The target was a contact-dependent growth inhibition system immunity protein from Actinomycetes, possibly a single domain of it.

Target sequence: MTTVDPTRSLEDLEGHHWGEAPDGATRLVATAHGLRRKPIGELTVEDLRLLISQRVGLFHLVPIALDVLQNDPMAEGDMYEGDLLRAVLRSGPDFWAANTDLLQRLHTVIDAIADPPKWLTTDLLPALESP

Starting nanobody (both chains numbered sequentially, not by an antibody scheme): QVQLQESGGGLVQAGGSLRLSCTASGRTYLIEIIGWFRQAPGKDREFVAAIAWYGSRTDNAGSVKGRFTISRDNAKNTVYLQMNSLKPEDTAVYYCAASELDPYLVEEEVDYWGQGTQVTVSS

All structures were computed, and the effect of each mutation was inferred from the predicted interface rather than measured.

## Mutant 1: Y29F

Against the target, Y29F made for a worse predicted binder. In the parent, the starting design, Y29 of CDR1 lay against target A127 and formed a backbone hydrogen bond to target R86. Phenylalanine removed only the hydroxyl, yet the mutant could not be placed reliably, so the contacts offered no explanation.

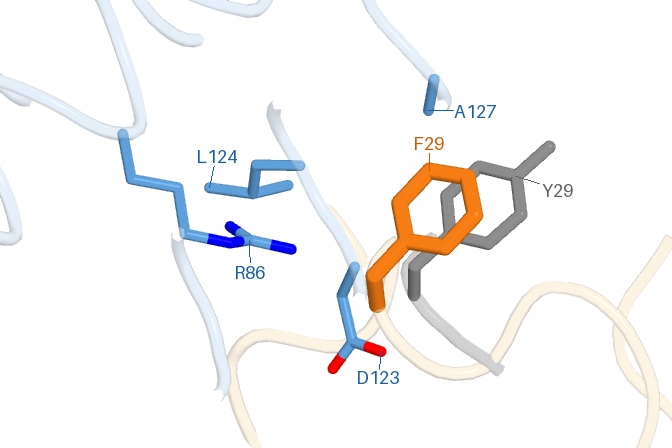
Y29F near target R86, D123, L124 and A127, with the old side chain gray, the new one orange and target residues blue. Here and below, any dashes link polar atoms that lie close in one sampled model; a bond that most other predictions lack is treated as absent in the text.

## Mutant 2: E109Y

Checked in silico, E109Y looked like a downgrade. E109 of CDR3 had rested on target T26 and hydrogen-bonded to it, whereas the mutant's position on the target was uncertain. A bulky, neutral ring was probably a poor substitute for a flexible carboxylate at this polar contact.

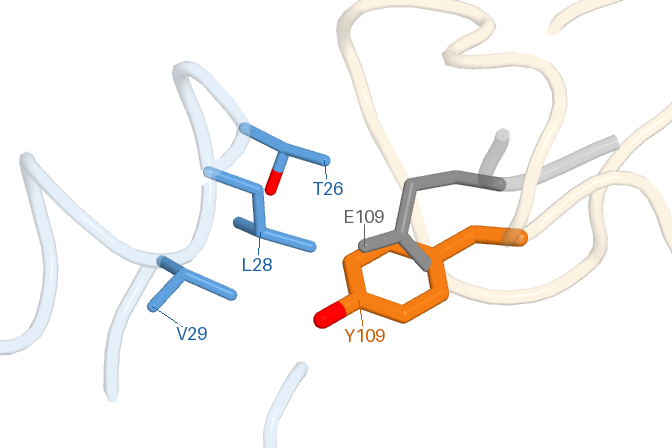
E109Y beside target T26, L28 and V29.

## Mutant 3: D102G

The predicted change in binding for D102G was a large increase. D102 of CDR3 had pressed against target L28, while glycine only grazed target R27, L28, R49 and M79. Elsewhere, binder Y29 gained packing against target L124, and binder E32 against target Y80 and R86. Binder R57 left target M79, and the backbone hydrogen bonds from binder I31 to target R86 and binder L101 to target Q54 disappeared.

Removing a side chain beside the leucine, or freeing the loop's backbone, may have let the nanobody settle into a better fit. This mutant became the parent.

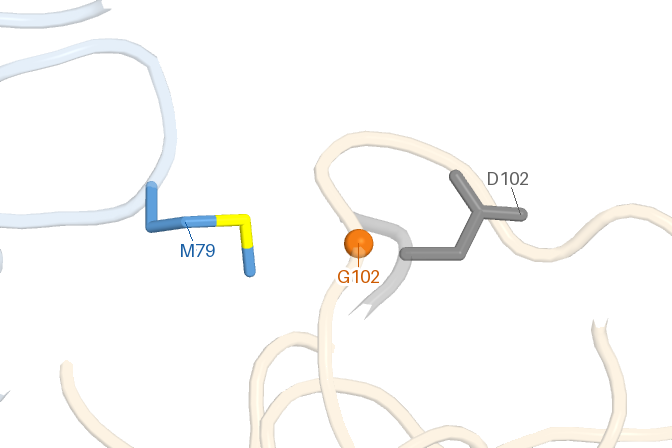
D102G near target M79, with the old binder laid onto the new pose.

## Mutant 4: A52V

A52V was worth a look, because it was predicted to impair binding despite adding contacts. A52 of CDR2 had only brushed target M79 and Y80. Valine packed against both, and binder P103 also met M79. Although hydrophobic neighbors usually suit valine, its branched side chain may have crowded this spot.

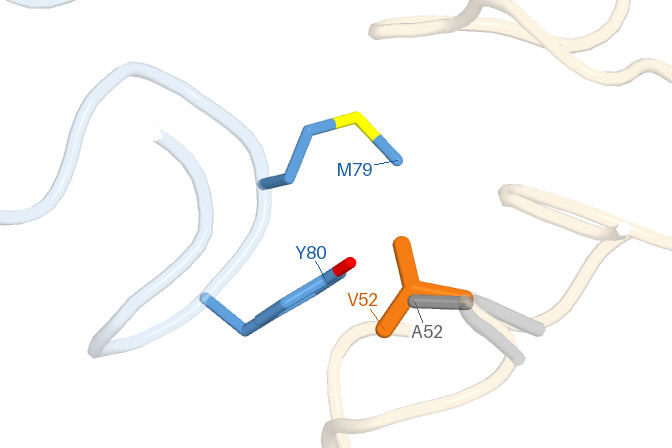
A52V beside target M79 and Y80.

## Mutant 5: G55R

G55R made for a much worse predicted binder. G55 of CDR2 had been in slight contact with target Y80, and the arginine mutant had no dependable pose. Acidic target residues nearby might have welcomed a positive charge, but the loop possibly needed glycine's small size or backbone freedom.

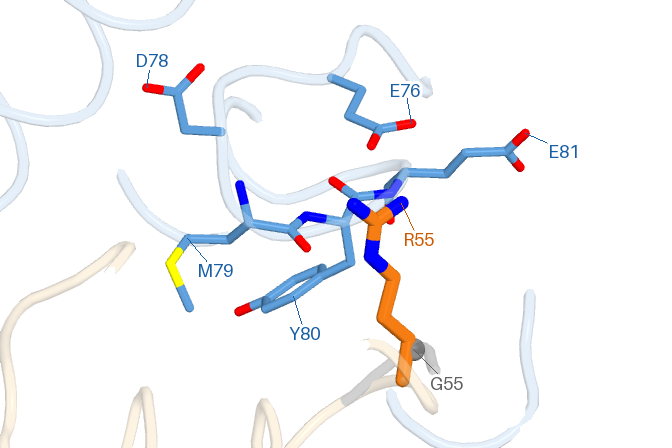
G55R near target E76, D78, M79, Y80 and E81, with the mutant laid onto the parent's pose.

## Mutant 6: L30V

In the computation, L30V looked like a step down. L30 of CDR1 had hydrogen-bonded to target R86 through the backbone. Valine kept that bond and added packing against target R90, so no lost contact explained the result. Branching next to the backbone may have suited the loop's shape less well.

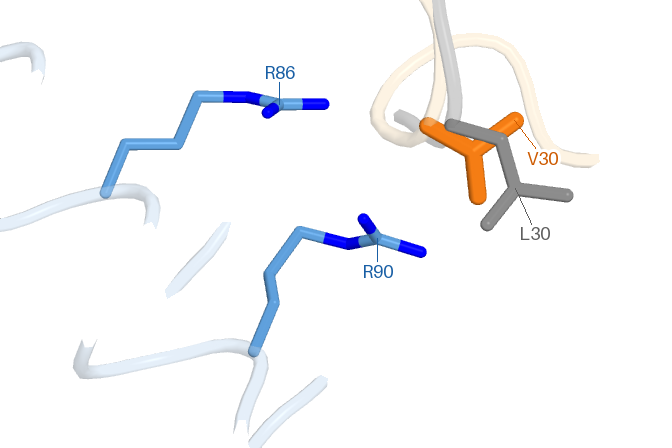
L30V beside target R86 and R90.

## Mutant 7: G102S

For G102S, the predicted change in binding was a decrease. Of the target residues that glycine had grazed in CDR3, serine brushed only L28. The contacts of binder I31, R57 and L101 that had vanished with D102G returned, while binder E32 lost its hydrogen bond to target Y80 and its packing on Y80 and R86. Even a small, neutral side chain thus seemed to restore the earlier arrangement, suggesting that glycine did more than remove a charge.

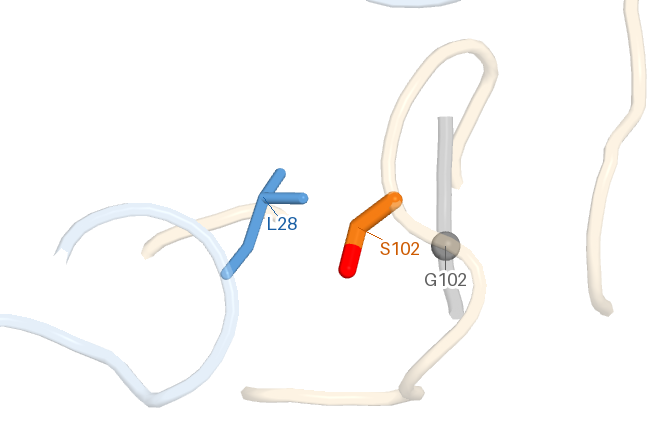
G102S near target L28, with the old binder laid onto the new pose.

## Mutant 8: L30Q

L30Q deserved attention because it weakened predicted binding while keeping this CDR1 position's backbone hydrogen bond to target R86. Binder Y29 even gained contact with target D123, and binder E108 with target T26. The contacts again gave no clear cause. With both valine and glutamine falling short, leucine perhaps helped support the loop itself.

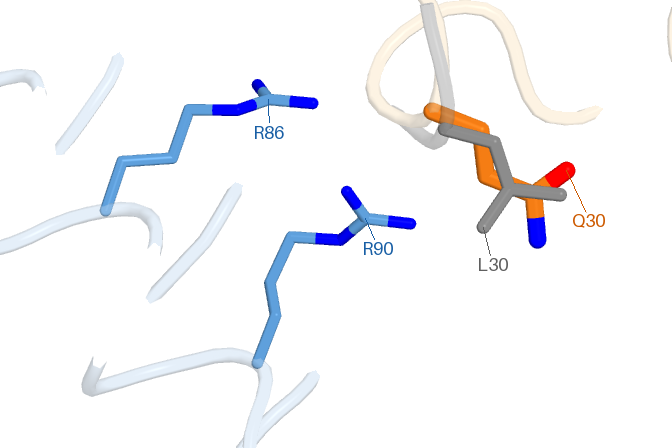
L30Q beside target R86 and R90.

## Mutant 9: I31L

Against the target, I31L gave a far poorer binder in the model. I31 of CDR1 had scarcely reached target R86, whereas leucine made a backbone hydrogen bond to it. In CDR3, binder V106 gained packing on target T26 and binder E109 a hydrogen bond to it, but E109 lost its salt bridge with target R27. A change of shape alone may therefore have shifted the nanobody enough to cost a distant charge pair.

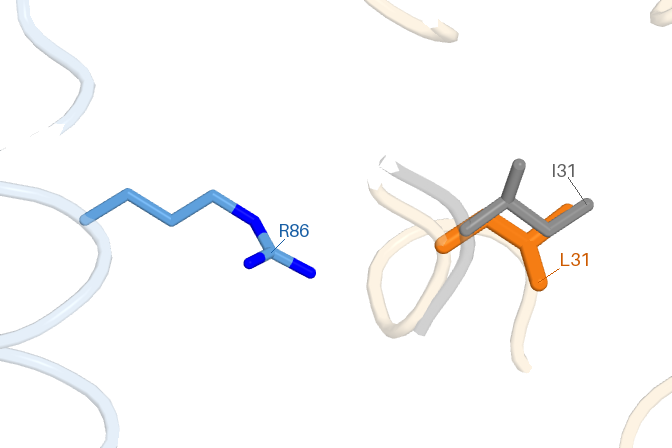
I31L beside target R86.

## Mutant 10: E109L

Tested in silico, E109L looked like a major downgrade. In the parent's CDR3, E109 formed the salt bridge with target R27, packed on target L28 and hydrogen-bonded to its backbone. Leucine lay against target T26 and L28 but could make neither polar interaction. Binder L101 also lost a backbone hydrogen bond to target R49, while binder I31 regained one to target R86. Nonpolar packing apparently could not replace the carboxylate at the start of this target helix.

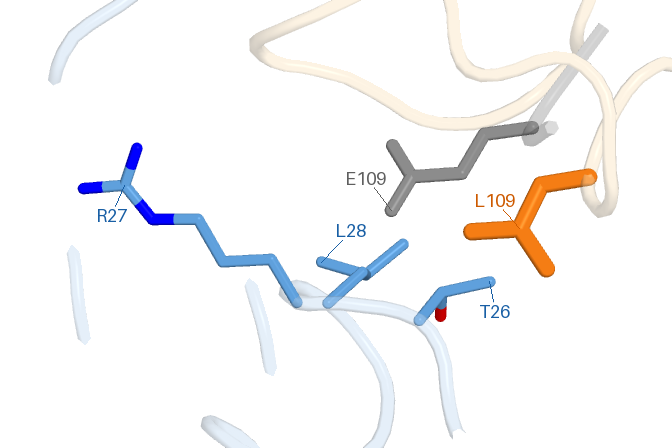
E109L beside target T26, R27 and L28.

## Mutant 11: P103L

The computed effect of P103L was a large decrease in binding. P103 of CDR3 had rested against target D78, and the leucine mutant yielded no trustworthy pose. Proline restricts the backbone, so it may have held the loop in shape next to the flexible G102.

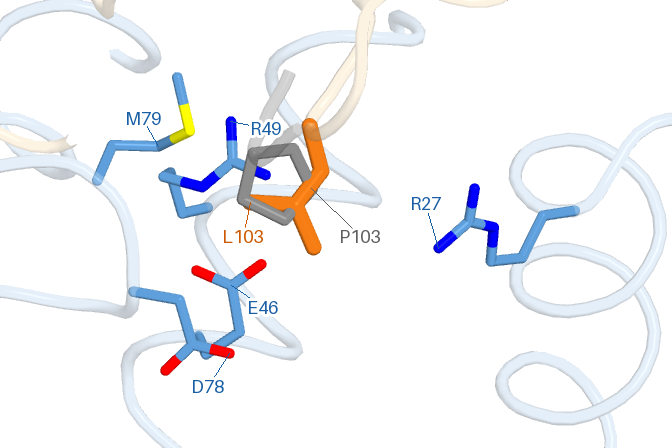
P103L near target R27, E46, R49, D78 and M79.

## Mutant 12: Y29F

Y29F merited a second look, because in the parent carrying D102G it improved predicted binding. Y29 of CDR1 had packed on target L124 and A127. Phenylalanine kept A127 and the backbone hydrogen bond to target R86, and exchanged L124 for target R90. A ring without a hydroxyl may have fitted better between these helices once D102G had adjusted the interface. The same mutation had hurt the starting design, so its value depended on the background. The double mutant became the parent.

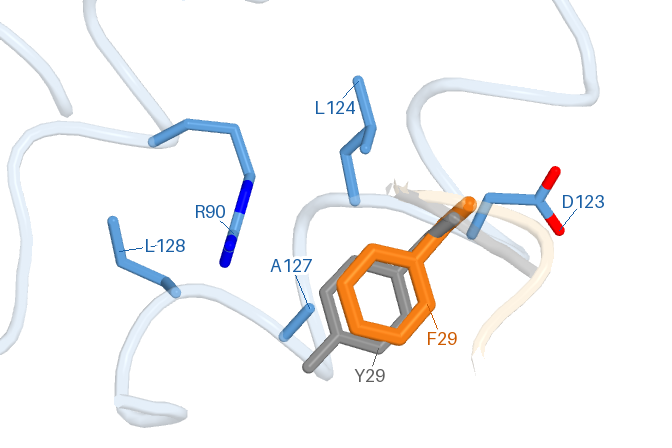
Y29F near target R90, D123, L124, A127 and L128.

## Mutant 13: E109D

E109D made for a weaker predicted binder. Aspartate stayed against target L28 but lost glutamate's packing on target T26, its salt bridge with target R27 and its hydrogen bond to the L28 backbone. The charge was unchanged and the side chain one methylene shorter, so this CDR3 position appeared to need reach as well as acidity.

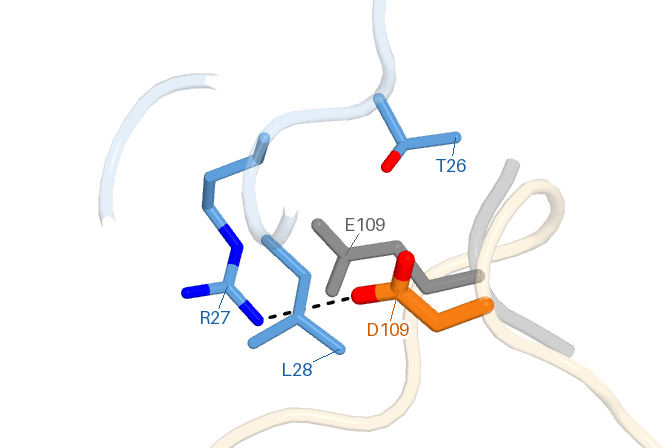
E109D beside target T26, R27 and L28.

## Mutant 14: R27P

Checked by computation, binder R27P looked like a steep downgrade. The binder's R27, in CDR1, had hydrogen-bonded to the backbone of target P131, although it lay near the like charge of target R90. Proline made no consistent target contact. Binder Y54 also lost packing on target D123, and binder L101 on target S53. Either the missing hydrogen bond or proline's constraint on the loop could have been responsible.

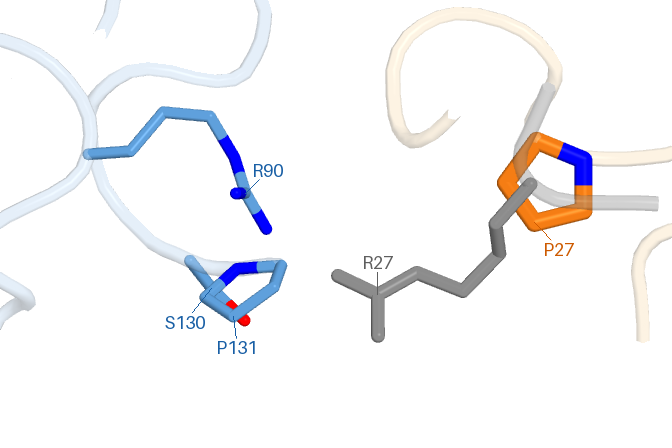
Binder R27P near target R90, S130 and P131.

## Mutant 15: R27T

The predicted change for binder R27T was a large drop in binding. Threonine likewise lost the bond to target P131 and found no lasting partner. Binder E100 gained a salt bridge with target R90, and binder V106 packed on target T26. However, binder L101, P103 and E109 lost interactions with target R49, D78 and the L28 backbone, respectively. Since threonine lacks proline's rigidity, the shared loss of arginine's long reach to the target's C-terminus was the likelier cause, outweighing any relief of repulsion.

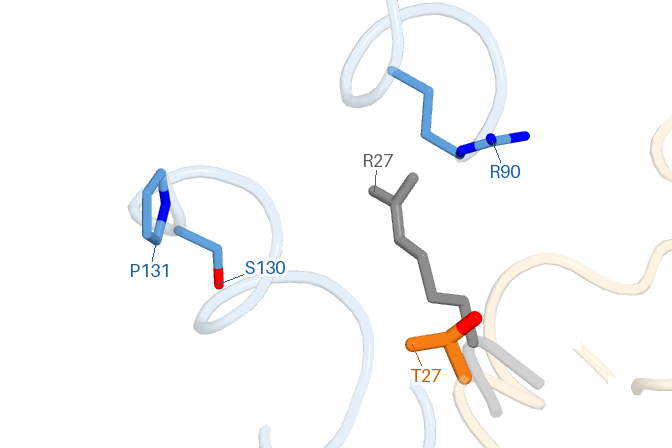
Binder R27T near target R90, S130 and P131.

## Mutant 16: A52V

A52V was worth revisiting, because in this parent it sharply impaired predicted binding. As before, valine in CDR2 packed on target M79 and Y80, which alanine had only skimmed. This time binder Y54 lost both its packing and its hydrogen bond with target D123. The results in both backgrounds suggested that extra bulk here pushed the loop out of place.

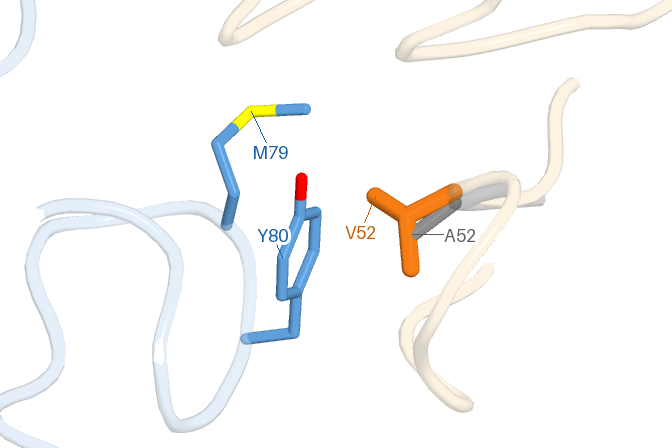
A52V next to target M79 and Y80.

## Mutant 17: Y54W

Against the target, Y54W produced a much worse predicted binder. Y54 of CDR2 had packed among target Y80, R86, W119 and D123 and hydrogen-bonded to D123. Tryptophan retained only Y80 and W119. Binder E32 lost packing on target R86 and binder L101 on target S53, although binder P103 gained target M79. The site accepted an aromatic ring, but the larger indole, lacking the hydroxyl, probably fitted it less well.

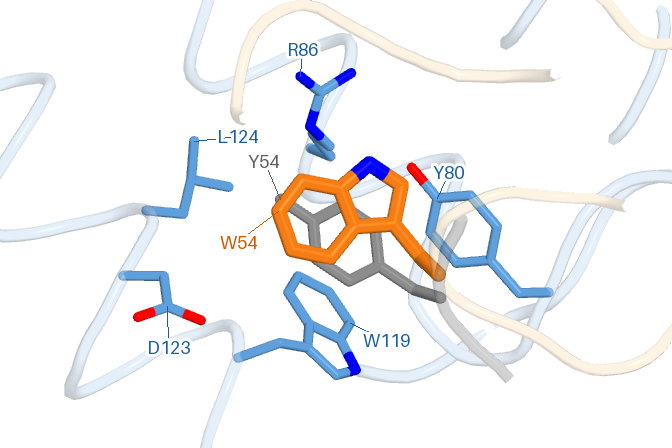
Y54W among target Y80, R86, W119, D123 and L124.

## Mutant 18: V106E

In silico, V106E looked like an upgrade. V106 of CDR3 had hardly contacted target R27. Glutamate formed a salt bridge with it, packed on target T26 and R27, and hydrogen-bonded to the backbone of target R27 and L28. The start of a helix exposes backbone NH groups, so a carboxylate there could plausibly satisfy both these and the arginine.

Binder G102 gained a backbone hydrogen bond to target R49, and binder E32 traded packing on target R86 for M79. Binder Y54 lost its interactions with target D123, which were evidently dispensable here. The mutation was kept.

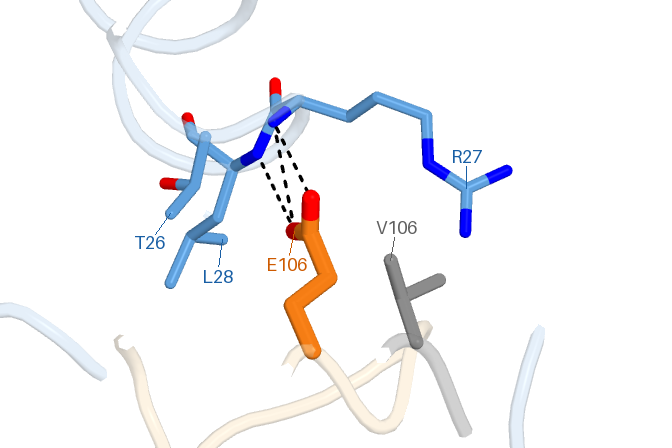
V106E beside target T26, R27 and L28.

## What the predictions favored

The best design carried Y29F, D102G and V106E, and was predicted to bind far better than the start, with a confidently modelled interface.

Final sequence: QVQLQESGGGLVQAGGSLRLSCTASGRTFLIEIIGWFRQAPGKDREFVAAIAWYGSRTDNAGSVKGRFTISRDNAKNTVYLQMNSLKPEDTAVYYCAASELGPYLEEEEVDYWGQGTQVTVSS

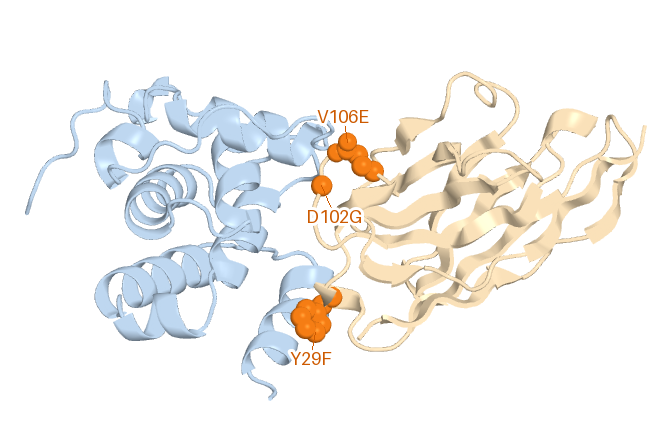
The final complex, with the target pale blue, the binder pale orange and the side chains that differ from the start as orange spheres.

The predictions favored long acidic side chains at binder positions 106 and 109, facing target T26, R27 and L28. In the final model E106 held the salt bridge to R27, while E109 hydrogen-bonded to T26. Binder E32 paired with target R49 and R86, and binder E100 with target R90, though neither was mutated.

Aromatic and nonpolar residues supplied much of the remaining interface. Binder F29, favored only alongside G102, lay on target A127, and the backbones of F29 and L30 engaged target R86. Binder Y54 packed on target Y80 and W119, L101 on target L28, S53 and Q54, and Y104 on target R27.

The predictions also favored glycine at binder positions 55 and 102, alanine at 52, proline at 103, and the original R27, L30 and I31 in CDR1. They disfavored added bulk in CDR2 near target M79 and Y80, aspartate or serine at 102, and a shorter or uncharged residue at 109, even where a mutation brought new contacts.